# Computed substitutions in a minibinder against CoA pyrophosphatase

## The surface and the starting design

The surface covered by the binder is a largely greasy patch formed by helices of the target, CoA pyrophosphatase from a Deltaproteobacteria bacterium, with a polar, charged loop and strand along one edge. Every structure and every outcome below was computed; nothing was measured in the laboratory.

Target sequence: MAACERRNCLPKSLQRVNKTIPQALRDKLRKVLDRRPLRVIPQREDLARAAVLVPLCIKDGRCHVILIRRASNLPHHAGEISFPGGRVEPQDPSLEETALREACEEVGLDPRDVEVVGRLDEIVTRSRFLITPFVGVIPYPYPLRPDGQEATEVLLLPMEYFHVDRAKVEIWQEGERLERVYFYHCGPWTVWGATAKILKGLFEIVSCGRGP

Starting binder sequence: DESDEEALERYFLGMFFMLLLLKDDLDDEEVKKDIVEFFKEQFDDFKEKHGLDVDISPEDFEEMFEELFKVLQSGDDDDFSKKFRKVFLKYIR

Predicted structure:
């Protein structure tokens, strides 16, 4: 076995001259996410603070997002398709660490294997969470394993499902307020609500080179 | 069951997100060359993995990407998805 032919044995000059397309995509994601104004929502006493990881990988030359199916017996979001993530805990040094910790717990994703490339706009969920989404790039294949407690299935869905033109919109009433709720039908799966809104926003950013 | 044509259409449409990310770098001929080489390799792997019996010549593959690059470089962000599909269908039918 010739050690110089392994990926990690490639000369540094080759890395500097000829970036791979996967590396160029990571660099480009970082640029488009870093150069946009972020919508930050002020903390309110009635909102629980949470963070999610938006994990992307390249499978068969196509960008996929990694999602989980939530257990059917949870008090909130039972059976829903969502990002890995959860509530901030006192020992978390940052919201990014919250997202990475929860992804590790829920799907076995080692934080050291995640390249966080940026943030998305914050949102408030119908379940009264203030969520900060972090976009991360993950190697593929990766031995993702649902925890069996909060997550029962891990899904890899092509990003093409989340084209803005594929979103279905319903108008829901919350007290006196009307709210747009987005739905994406992805084969046998339906992705909706906060998860759909985050994915729609990501697709919009990439389409424009700037956020809406 | 899914036909070979349908599988190819889904494969090529699935590149759309990644090509959107790279659209602002298409003034660089080296970047365009690297993109074509990457997706050609991924397409060849896809064909082998799925046992597809398709005949897209290397010349047609390169021509298809030149058209996709022109769509991306047009600066008209409306209907990119529709324009991409039109290009793909020309080369996979």
């Amino acid at each position: 076995m010739a050690a110089c032919e392994r990926r990690n044995c490639l000369p540094k000059s080759l890395q500097r001259v000829n970036k791979t397309i996967p590396q160029a995509l990571r660099d480009k994601l970082r640029k488009v996410l870093d150069r946009r104004p972020l919508r930050v929502i002020p903390q309110r006493e009635d909102l629980a603070r949470a963070a999610v990881l938006v994990p992307l990988c390249i499978k068969d030359g196509r960008c996929h997002v990694i999602l989980i199916r939530r257990a059917s017996n949870l008090p909130h979001h039972a059976g829903e398709i969502s990002f890995p993530g959860g509530r901030v805990e006192p020992q978390d040094p940052s919201l990014e660490e919250t997202a990475l910790r929860e992804a590790c717990e829920e799907v076995g994703l080692d934080p050291r294997d995640v390249e966080v490339v940026g943030r998305l706009d914050e949102i408030v969920t119908r379940s009264r969470f203030l969520i900060t989404p972090f976009v991360g790039v993950i190697p593929y294949p990766y031995p993702l394993r649902p925890d069996g407690q909060e997550a029962t299935e891990v899904l890899l869905l092509p990003m093409e499902y989340f084209h803005v033109d594929r979103a279905k919109v319903e108008i829901w009433q919350e007290g006196e307020r009307l709210e747009r709720v987005y739905f994406y039908h992805c084969g046998p799966w339906t992705v909706w609500g906060a998860t759909a809104k985050i994915l729609k926003g990501l697709f919009e950013i990439v389409s424009c080179g700037r956020g809406p | 069951d899914e036909s070979d044509e349908e599988a190819l259409e889904r494969y090529f449409l699935g590149m759309f997100f990644m090509l959107l990310l790279l659209k602002d770098d298409l003034d660089d001929e080296e970047v365009k060359k690297d993109i074509v080489e990457f997706f050609k390799e991924q397409f060849d792997d896809f064909k082998e993995k799925h046992g597809l019996d398709v005949d897209i010549s290397p010349e047609d593959f390169e021509e298809m990407f030149e058209e996709l690059f022109k769509v991306l470089q047009s600066g008209d962000d409306d209907d990119f998805s529709k324009k991409f599909r039109k290009v793909f269908l020309k080369y996979i039918r």

On the target, L25, L29, F203 and V206 supply much of the greasy patch, with I21 and P22 nearby. D60, G61 and R62 form the polar edge, and E160, H163, D165 and R166 lie along another side. In the starting model, the binder's helix 1 laid F17, M18, L20 and L21 over the greasy patch, while helix 2 faced the D60–R62 edge through F38, Q42 and K49. Each candidate was compared with the parent, the best design so far; a candidate that came out ahead became the next parent.

## Candidate 1: K49H

The substitution was K49H, on helix 2 of the binder. In the parent, here the starting design, K49 formed a salt bridge with the target's D60. The candidate came out behind in the prediction, and the parent was kept. H49 had no steady contact with the target, and the modelled pose shifted. A likely reason is that histidine, shorter and mostly neutral, is a poor replacement for lysine beside an acid.

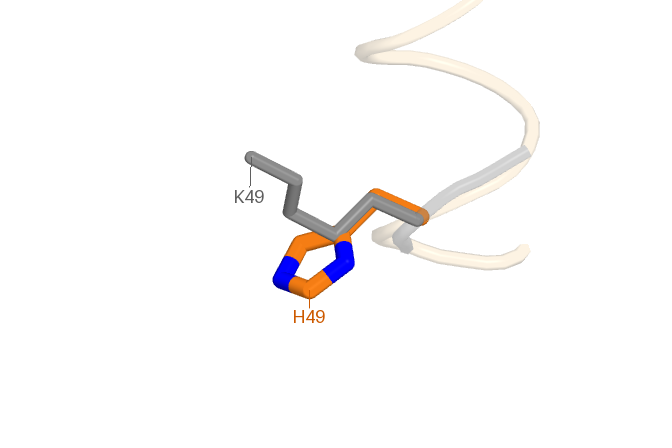
K49H in close-up, with the old side chain in gray and the new one in orange; no target residue, which would be blue, is close enough to be drawn. Only one of the repeated predictions is pictured each time, with dashes for its possible hydrogen bonds; the text counts only contacts that most of the models share.

## Candidate 2: F46Y

F46Y also lay on helix 2. The parent's F46 only grazed the target's R62. In the prediction this candidate came out ahead, and it became the parent. Y46 now rested against D60, and the binder's E37 gained a hydrogen bond to S13. Tyrosine keeps the aromatic ring but adds a polar group, which probably suits this charged edge better than phenylalanine.

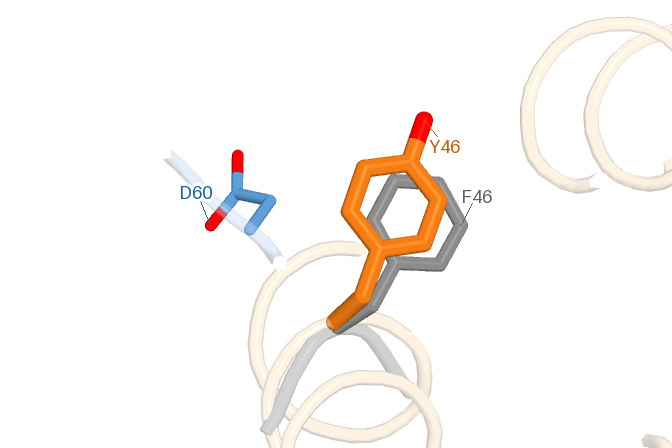
F46Y in close-up, with the target's D60.

## Candidate 3: R10M, D34N and D45L

One substitution was on helix 1 (R10M) and two on helix 2 (D34N, D45L). R10 had made slight contact with R62 and E160; D34 formed a salt bridge with R16 and touched V17; D45 formed a salt bridge with R6. This candidate came out far behind in the prediction, so the parent stayed. M10 lay against E160 and Y161, N34 kept only V17, and L45 touched nothing steadily. The loss of two salt bridges may have contributed, but the three changes cannot be separated.

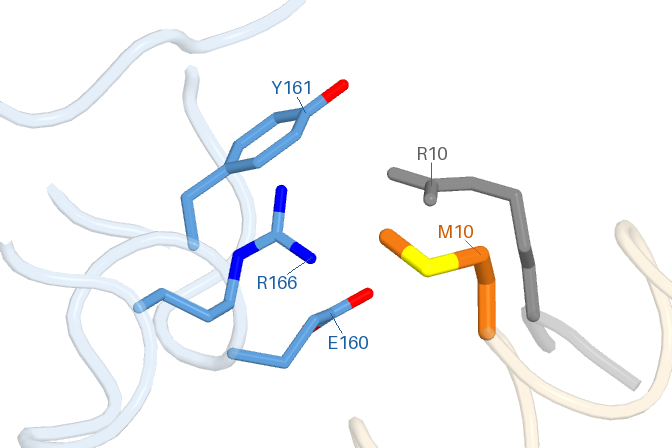
R10M in close-up, with the target's E160, Y161 and R166.

## Candidate 4: Y11F, I35L and F38Y

Y11, on helix 1, had contacted D60 and R62 and made a hydrogen bond to the backbone of D60. On helix 2, I35 grazed I21, and F38 lay against V17, N18, I21 and P22. With Y11F, I35L and F38Y together, the candidate came out behind in the prediction, and the parent was retained. F11 kept only faint contact with D60 and R62, L35 met I21, and Y38 touched I21, P22 and G61. The missing hydrogen bond of Y11 is a plausible cause, since phenylalanine has no hydroxyl, though the trio does not prove it.

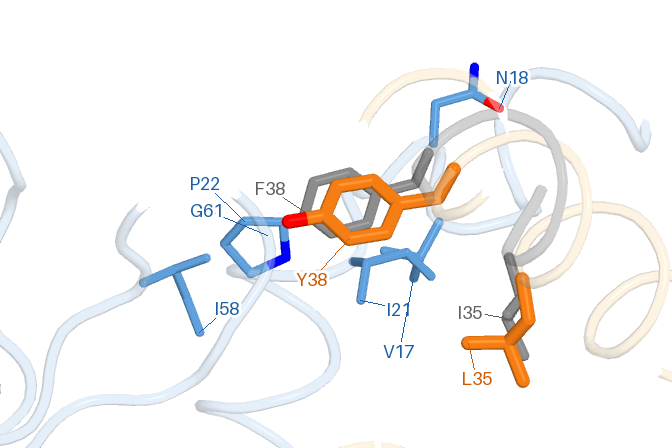
F38Y and I35L in close-up, with the target's V17, N18, I21, P22, I58 and G61.

## Candidate 5: L20F

L20F was a single substitution on helix 1, where L20 sat against the target's F203 and V206. Prediction placed it behind the parent, which did not change. F20 contacted S207 instead, and K23 of the binder lost its hydrogen bond to the backbone of S207. The bulkier ring was probably a poorer fit for this spot than leucine.

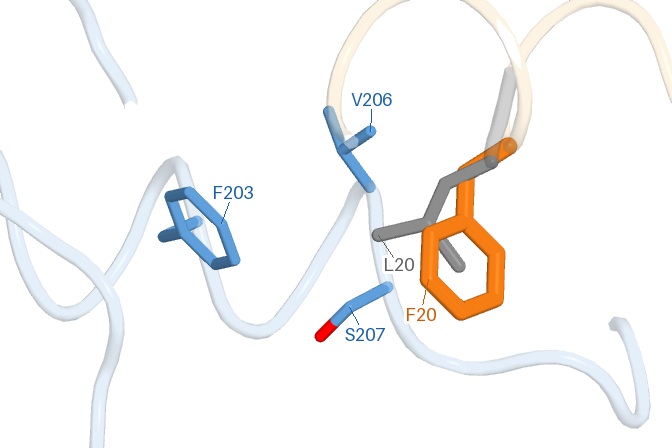
L20F in close-up, with the target's F203, V206 and S207.

## Candidate 6: M15K, D34E and K49Y

M15 on helix 1 had slight contact with G61 and R62; on helix 2, D34 bridged to R16 and touched V17, and K49 bridged to D60. Replacing them through M15K, D34E and K49Y gave a candidate far behind in the prediction, and the parent stood. K15 gained a hydrogen bond to the backbone of G61, but E34 and Y49 had no steady contacts, and the pose shifted. Losing lysine's charge opposite D60 is one likely contributor among the three changes.

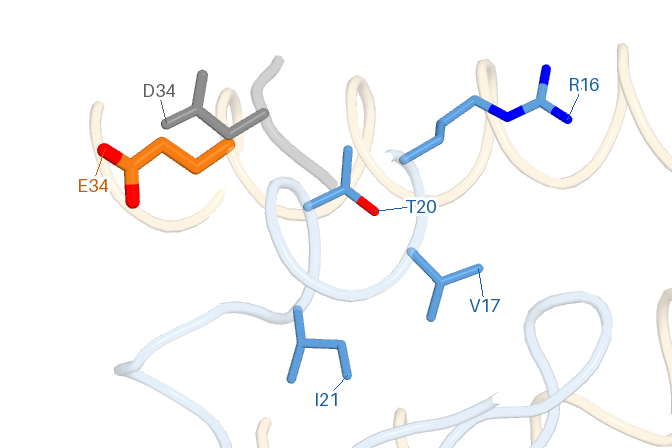
D34E in close-up, with the target's R16, V17, T20 and I21.

## Candidate 7: F38Y, F39Y and S81D

F38 and F39 were on helix 2, the first against V17, N18, I21 and P22, the second against G61. S81, on helix 4, touched nothing steadily. With F38Y, F39Y and S81D, the candidate came out ahead in the prediction and became the parent. Y38 kept N18, I21 and P22 and reached G61; Y39 stayed on G61 and added a hydrogen bond to its backbone; D81 formed a salt bridge with R166. The added polar and charged contacts probably helped, but no one substitution can be credited.

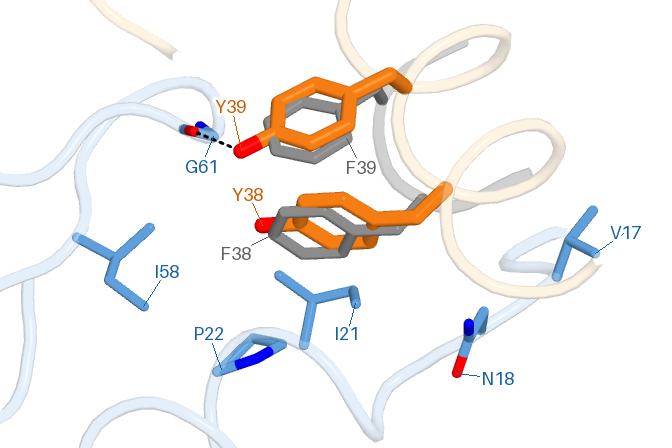
F38Y and F39Y in close-up, with the target's V17, N18, I21, P22, I58 and G61.

## Candidate 8: L21M, D34F and D81K

L21 on helix 1 had lain against K28, L29 and V206, D34 now only brushed T20, and D81 bridged to R166. Once L21M, D34F and D81K were made, the candidate came out far behind in the prediction; the parent remained. M21 kept its neighbors and added L25, F34 met V17, and K81 paired with D165 instead. The pose shifted, and Y11 lost its hydrogen bond to the backbone of D60. The direct contacts at the changed positions do not explain so large a drop.

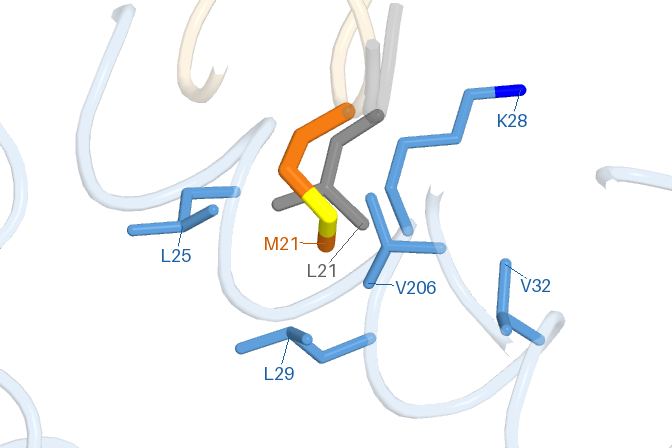
L21M in close-up, with the target's L25, K28, L29, V32 and V206.

## Candidate 9: F17P, M18F and D81I

F17 and M18 were central to helix 1: F17 covered C63, M159, L202, F203 and V206, and M18 covered I21, L25, I58 and C63. D81 held its salt bridge with R166. The combination F17P, M18F and D81I came out far behind in the prediction, leaving the parent in place. The binder could not be placed reliably, so no new contacts can be read. Proline tends to disrupt helices, which may be why.

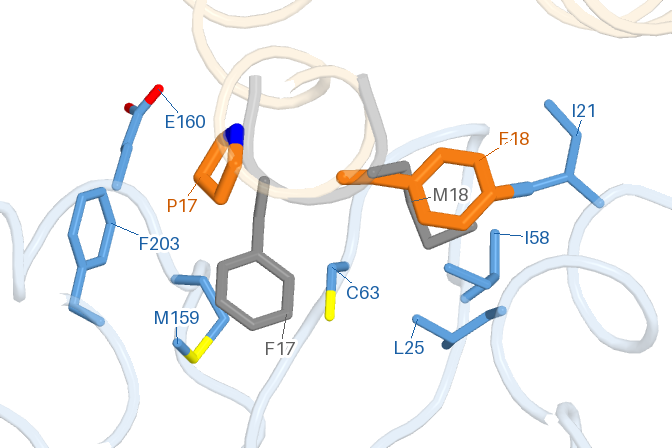
M18F and F17P in close-up, with the target's I21, L25, I58, C63, M159, E160 and F203.

## Candidate 10: M18P, L21E and E41P

M18 again covered I21, L25, I58 and C63, L21 lay against K28, L29 and V206, and E41 on helix 2 grazed N18. The substitutions M18P, L21E and E41P put the candidate far behind in the prediction, and the parent was unchanged. Again the modelled placement was too uncertain to interpret. Two prolines within helices, plus a charge facing a greasy patch, are a likely cause.

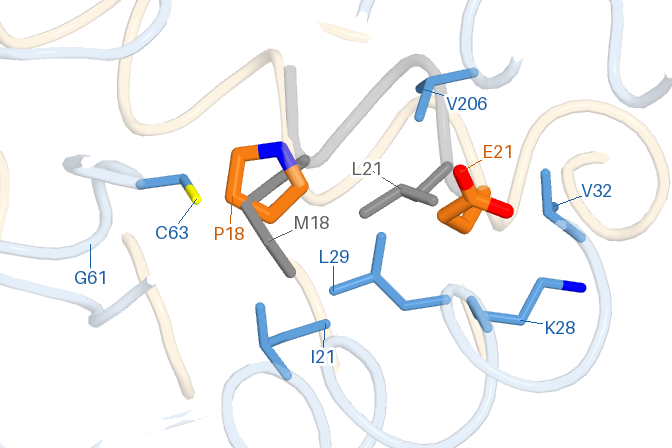
L21E and M18P in close-up, laid onto the earlier design's pose, with the target's I21, K28, L29, V32, G61, C63 and V206.

## Candidate 11: D34S, E37N and Y46M

All three substitutions were on helix 2. D34 brushed T20, E37 touched V17, and Y46 rested against D60. The candidate came out behind in the prediction, and the parent held. S34, N37 and M46 had no steady contacts, and Q42 lost its hydrogen bond to the backbone of G61. The general loss of contact along this helix fits the result, but does not single out a residue.

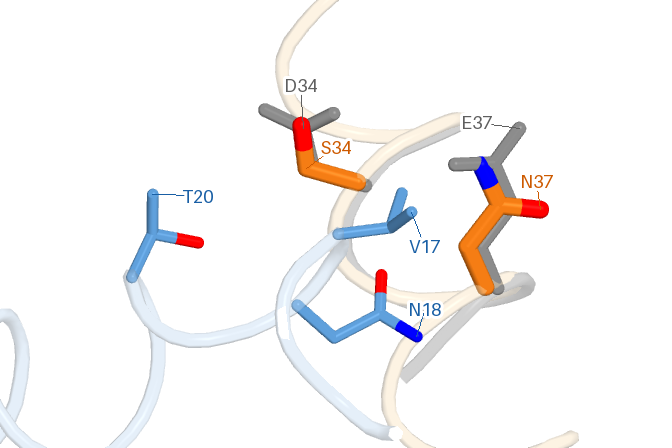
D34S and E37N in close-up, with the target's V17, N18 and T20.

## Candidate 12: L13Y, M18F and E41W

L13 on helix 1 had faint contact with E160 and R166, M18 covered I21, L25, I58 and C63, and E41 grazed N18. With L13Y, M18F and E41W in place, the prediction put the candidate far behind, and the parent stayed. Y13 met E160 and W41 met L10, but F18 kept only I21 and L25. The pose shifted, and D81 traded its salt bridge with R166 for a place near the like-charged D165. Three bulky rings at once may have been hard to accommodate.

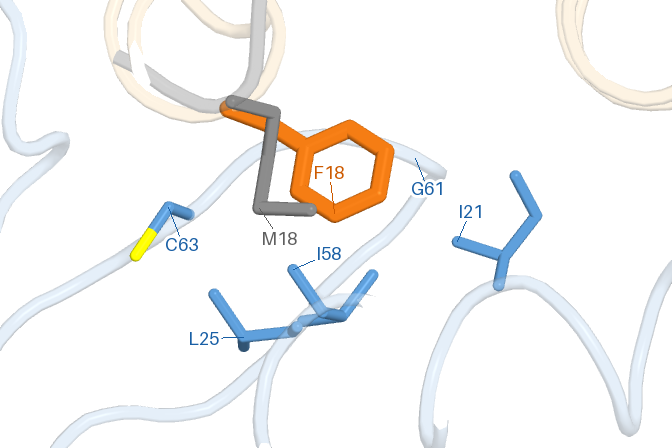
M18F in close-up, with the target's I21, L25, I58, G61 and C63.

## Candidate 13: E37V, Y39L and R85Y

E37 touched V17, Y39 contacted G61 and made a hydrogen bond to its backbone, and R85 on helix 4 sat near the like-charged R166. After E37V, Y39L and R85Y, the candidate came out far behind in the prediction; the parent was kept. V37 and Y85 had no steady contacts, and L39 only skimmed G61. Leucine cannot replace the tyrosine's hydrogen bond, which may account for part of the loss.

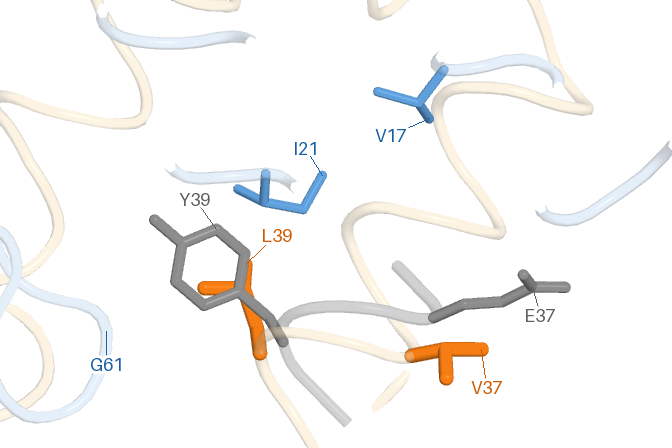
Y39L and E37V in close-up, with the target's V17, I21 and G61.

## Candidate 14: R10D, L21V and V87I

R10 sat near the like-charged R62, L21 lay against K28, L29 and V206, and V87 on helix 4 had no steady contact. Carrying R10D, L21V and V87I, the candidate came out ahead in the prediction and became the parent. D10 brushed R62, V21 kept its neighbors and added L25, and I87 still touched nothing. The backbones of F16 and F17 gained hydrogen bonds to E160. Removing the like charge beside R62 may have helped, though the trio leaves the credit undivided.

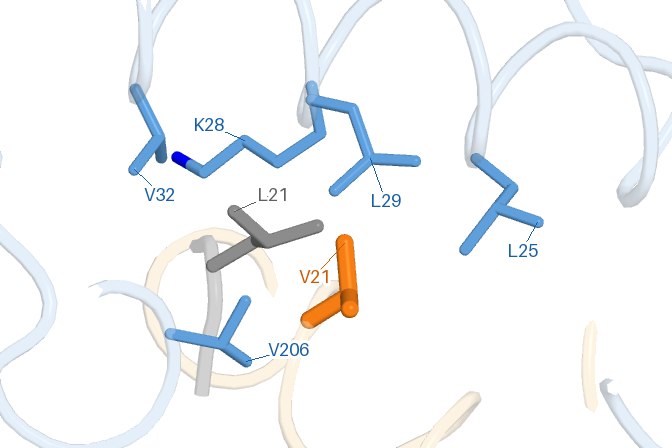
L21V in close-up, with the target's L25, K28, L29, V32 and V206.

## Candidate 15: L20F, V21L and D45K

L20 lay against F203, V206 and S207, V21 against L25, K28, L29 and V206, and D45 had no steady contact. The set L20F, V21L and D45K, which restored the earlier leucine at 21, came out behind in the prediction, and the parent was retained. F20 and L21 touched the same target residues as before, and K45 touched none. However, the backbone hydrogen bonds from F16 and F17 to E160 were gone, as was K23's to the backbone of V206. Those losses, rather than contacts at the changed positions, may explain the result.

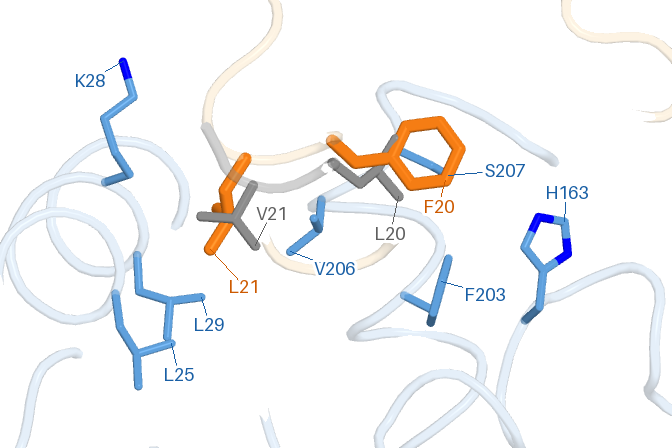
V21L and L20F in close-up, with the target's L25, K28, L29, H163, F203, V206 and S207.

## Candidate 16: D45K

D45K was tried alone; D45 had no steady contact with the target. The candidate came out level with the parent in the prediction, and the parent was kept. K45 was equally free of contacts, which fits the absence of any clear effect. It also suggests that D45K was not what held back the previous combination.

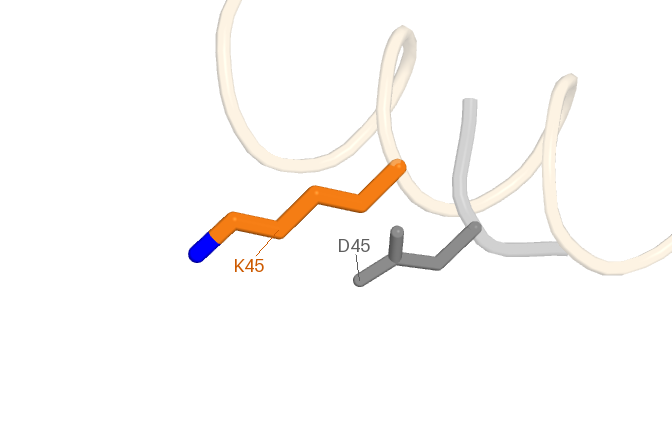
D45K in close-up; no target residue is close enough to be drawn.

## The resulting design

The best design overall was the parent established by candidate 14. It carries R10D, L21V, F38Y, F39Y, F46Y, S81D and V87I, and came out far ahead of the starting design in the prediction.

Final binder sequence: DESDEEALEDYFLGMFFMLLVLKDDLDDEEVKKDIVEYYKEQFDDYKEKHGLDVDISPEDFEEMFEELFKVLQSGDDDDFDKKFRKIFLKYIR

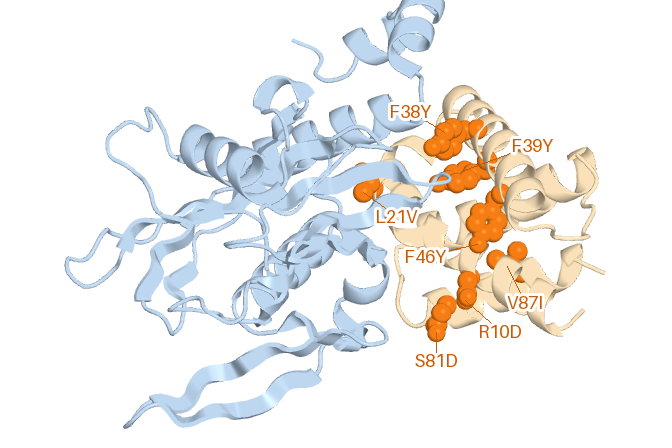
The whole final complex, with the target in pale blue, the binder in pale orange, and the side chains that differ from the start as orange spheres.

## What this target wants from a binder

The predictions favor a greasy helix 1 over the target's L25, L29, F203 and V206. Positions 17, 18, 20 and 21 carry this contact. Leucine is favored at 20: phenylalanine fell behind alone and again in a combination. Valine at 21 belonged to a successful trio, but its advantage over leucine was never isolated. Phenylalanine at 18 appeared only in combinations that fell far behind, so methionine is the safer choice.

Along the D60–R62 edge, the predictions favor side chains that combine an aromatic ring or length with polarity. Tyrosine at 46 has the clearest support, having come out ahead alone. Tyrosines at 38 and 39 arrived together in a successful trio, while Y11 and Q42 offer hydrogen bonds to the backbones of D60 and G61. Lysine at 49 is favored for its charge opposite D60; histidine alone fell behind.

The predictions disfavor proline within the helices and a charge at 21, though these were tested only in combinations. Like charges facing R62 or D165 also look unwise, with less certainty. Position 45 seems tolerant: aspartate and lysine performed alike in the final setting.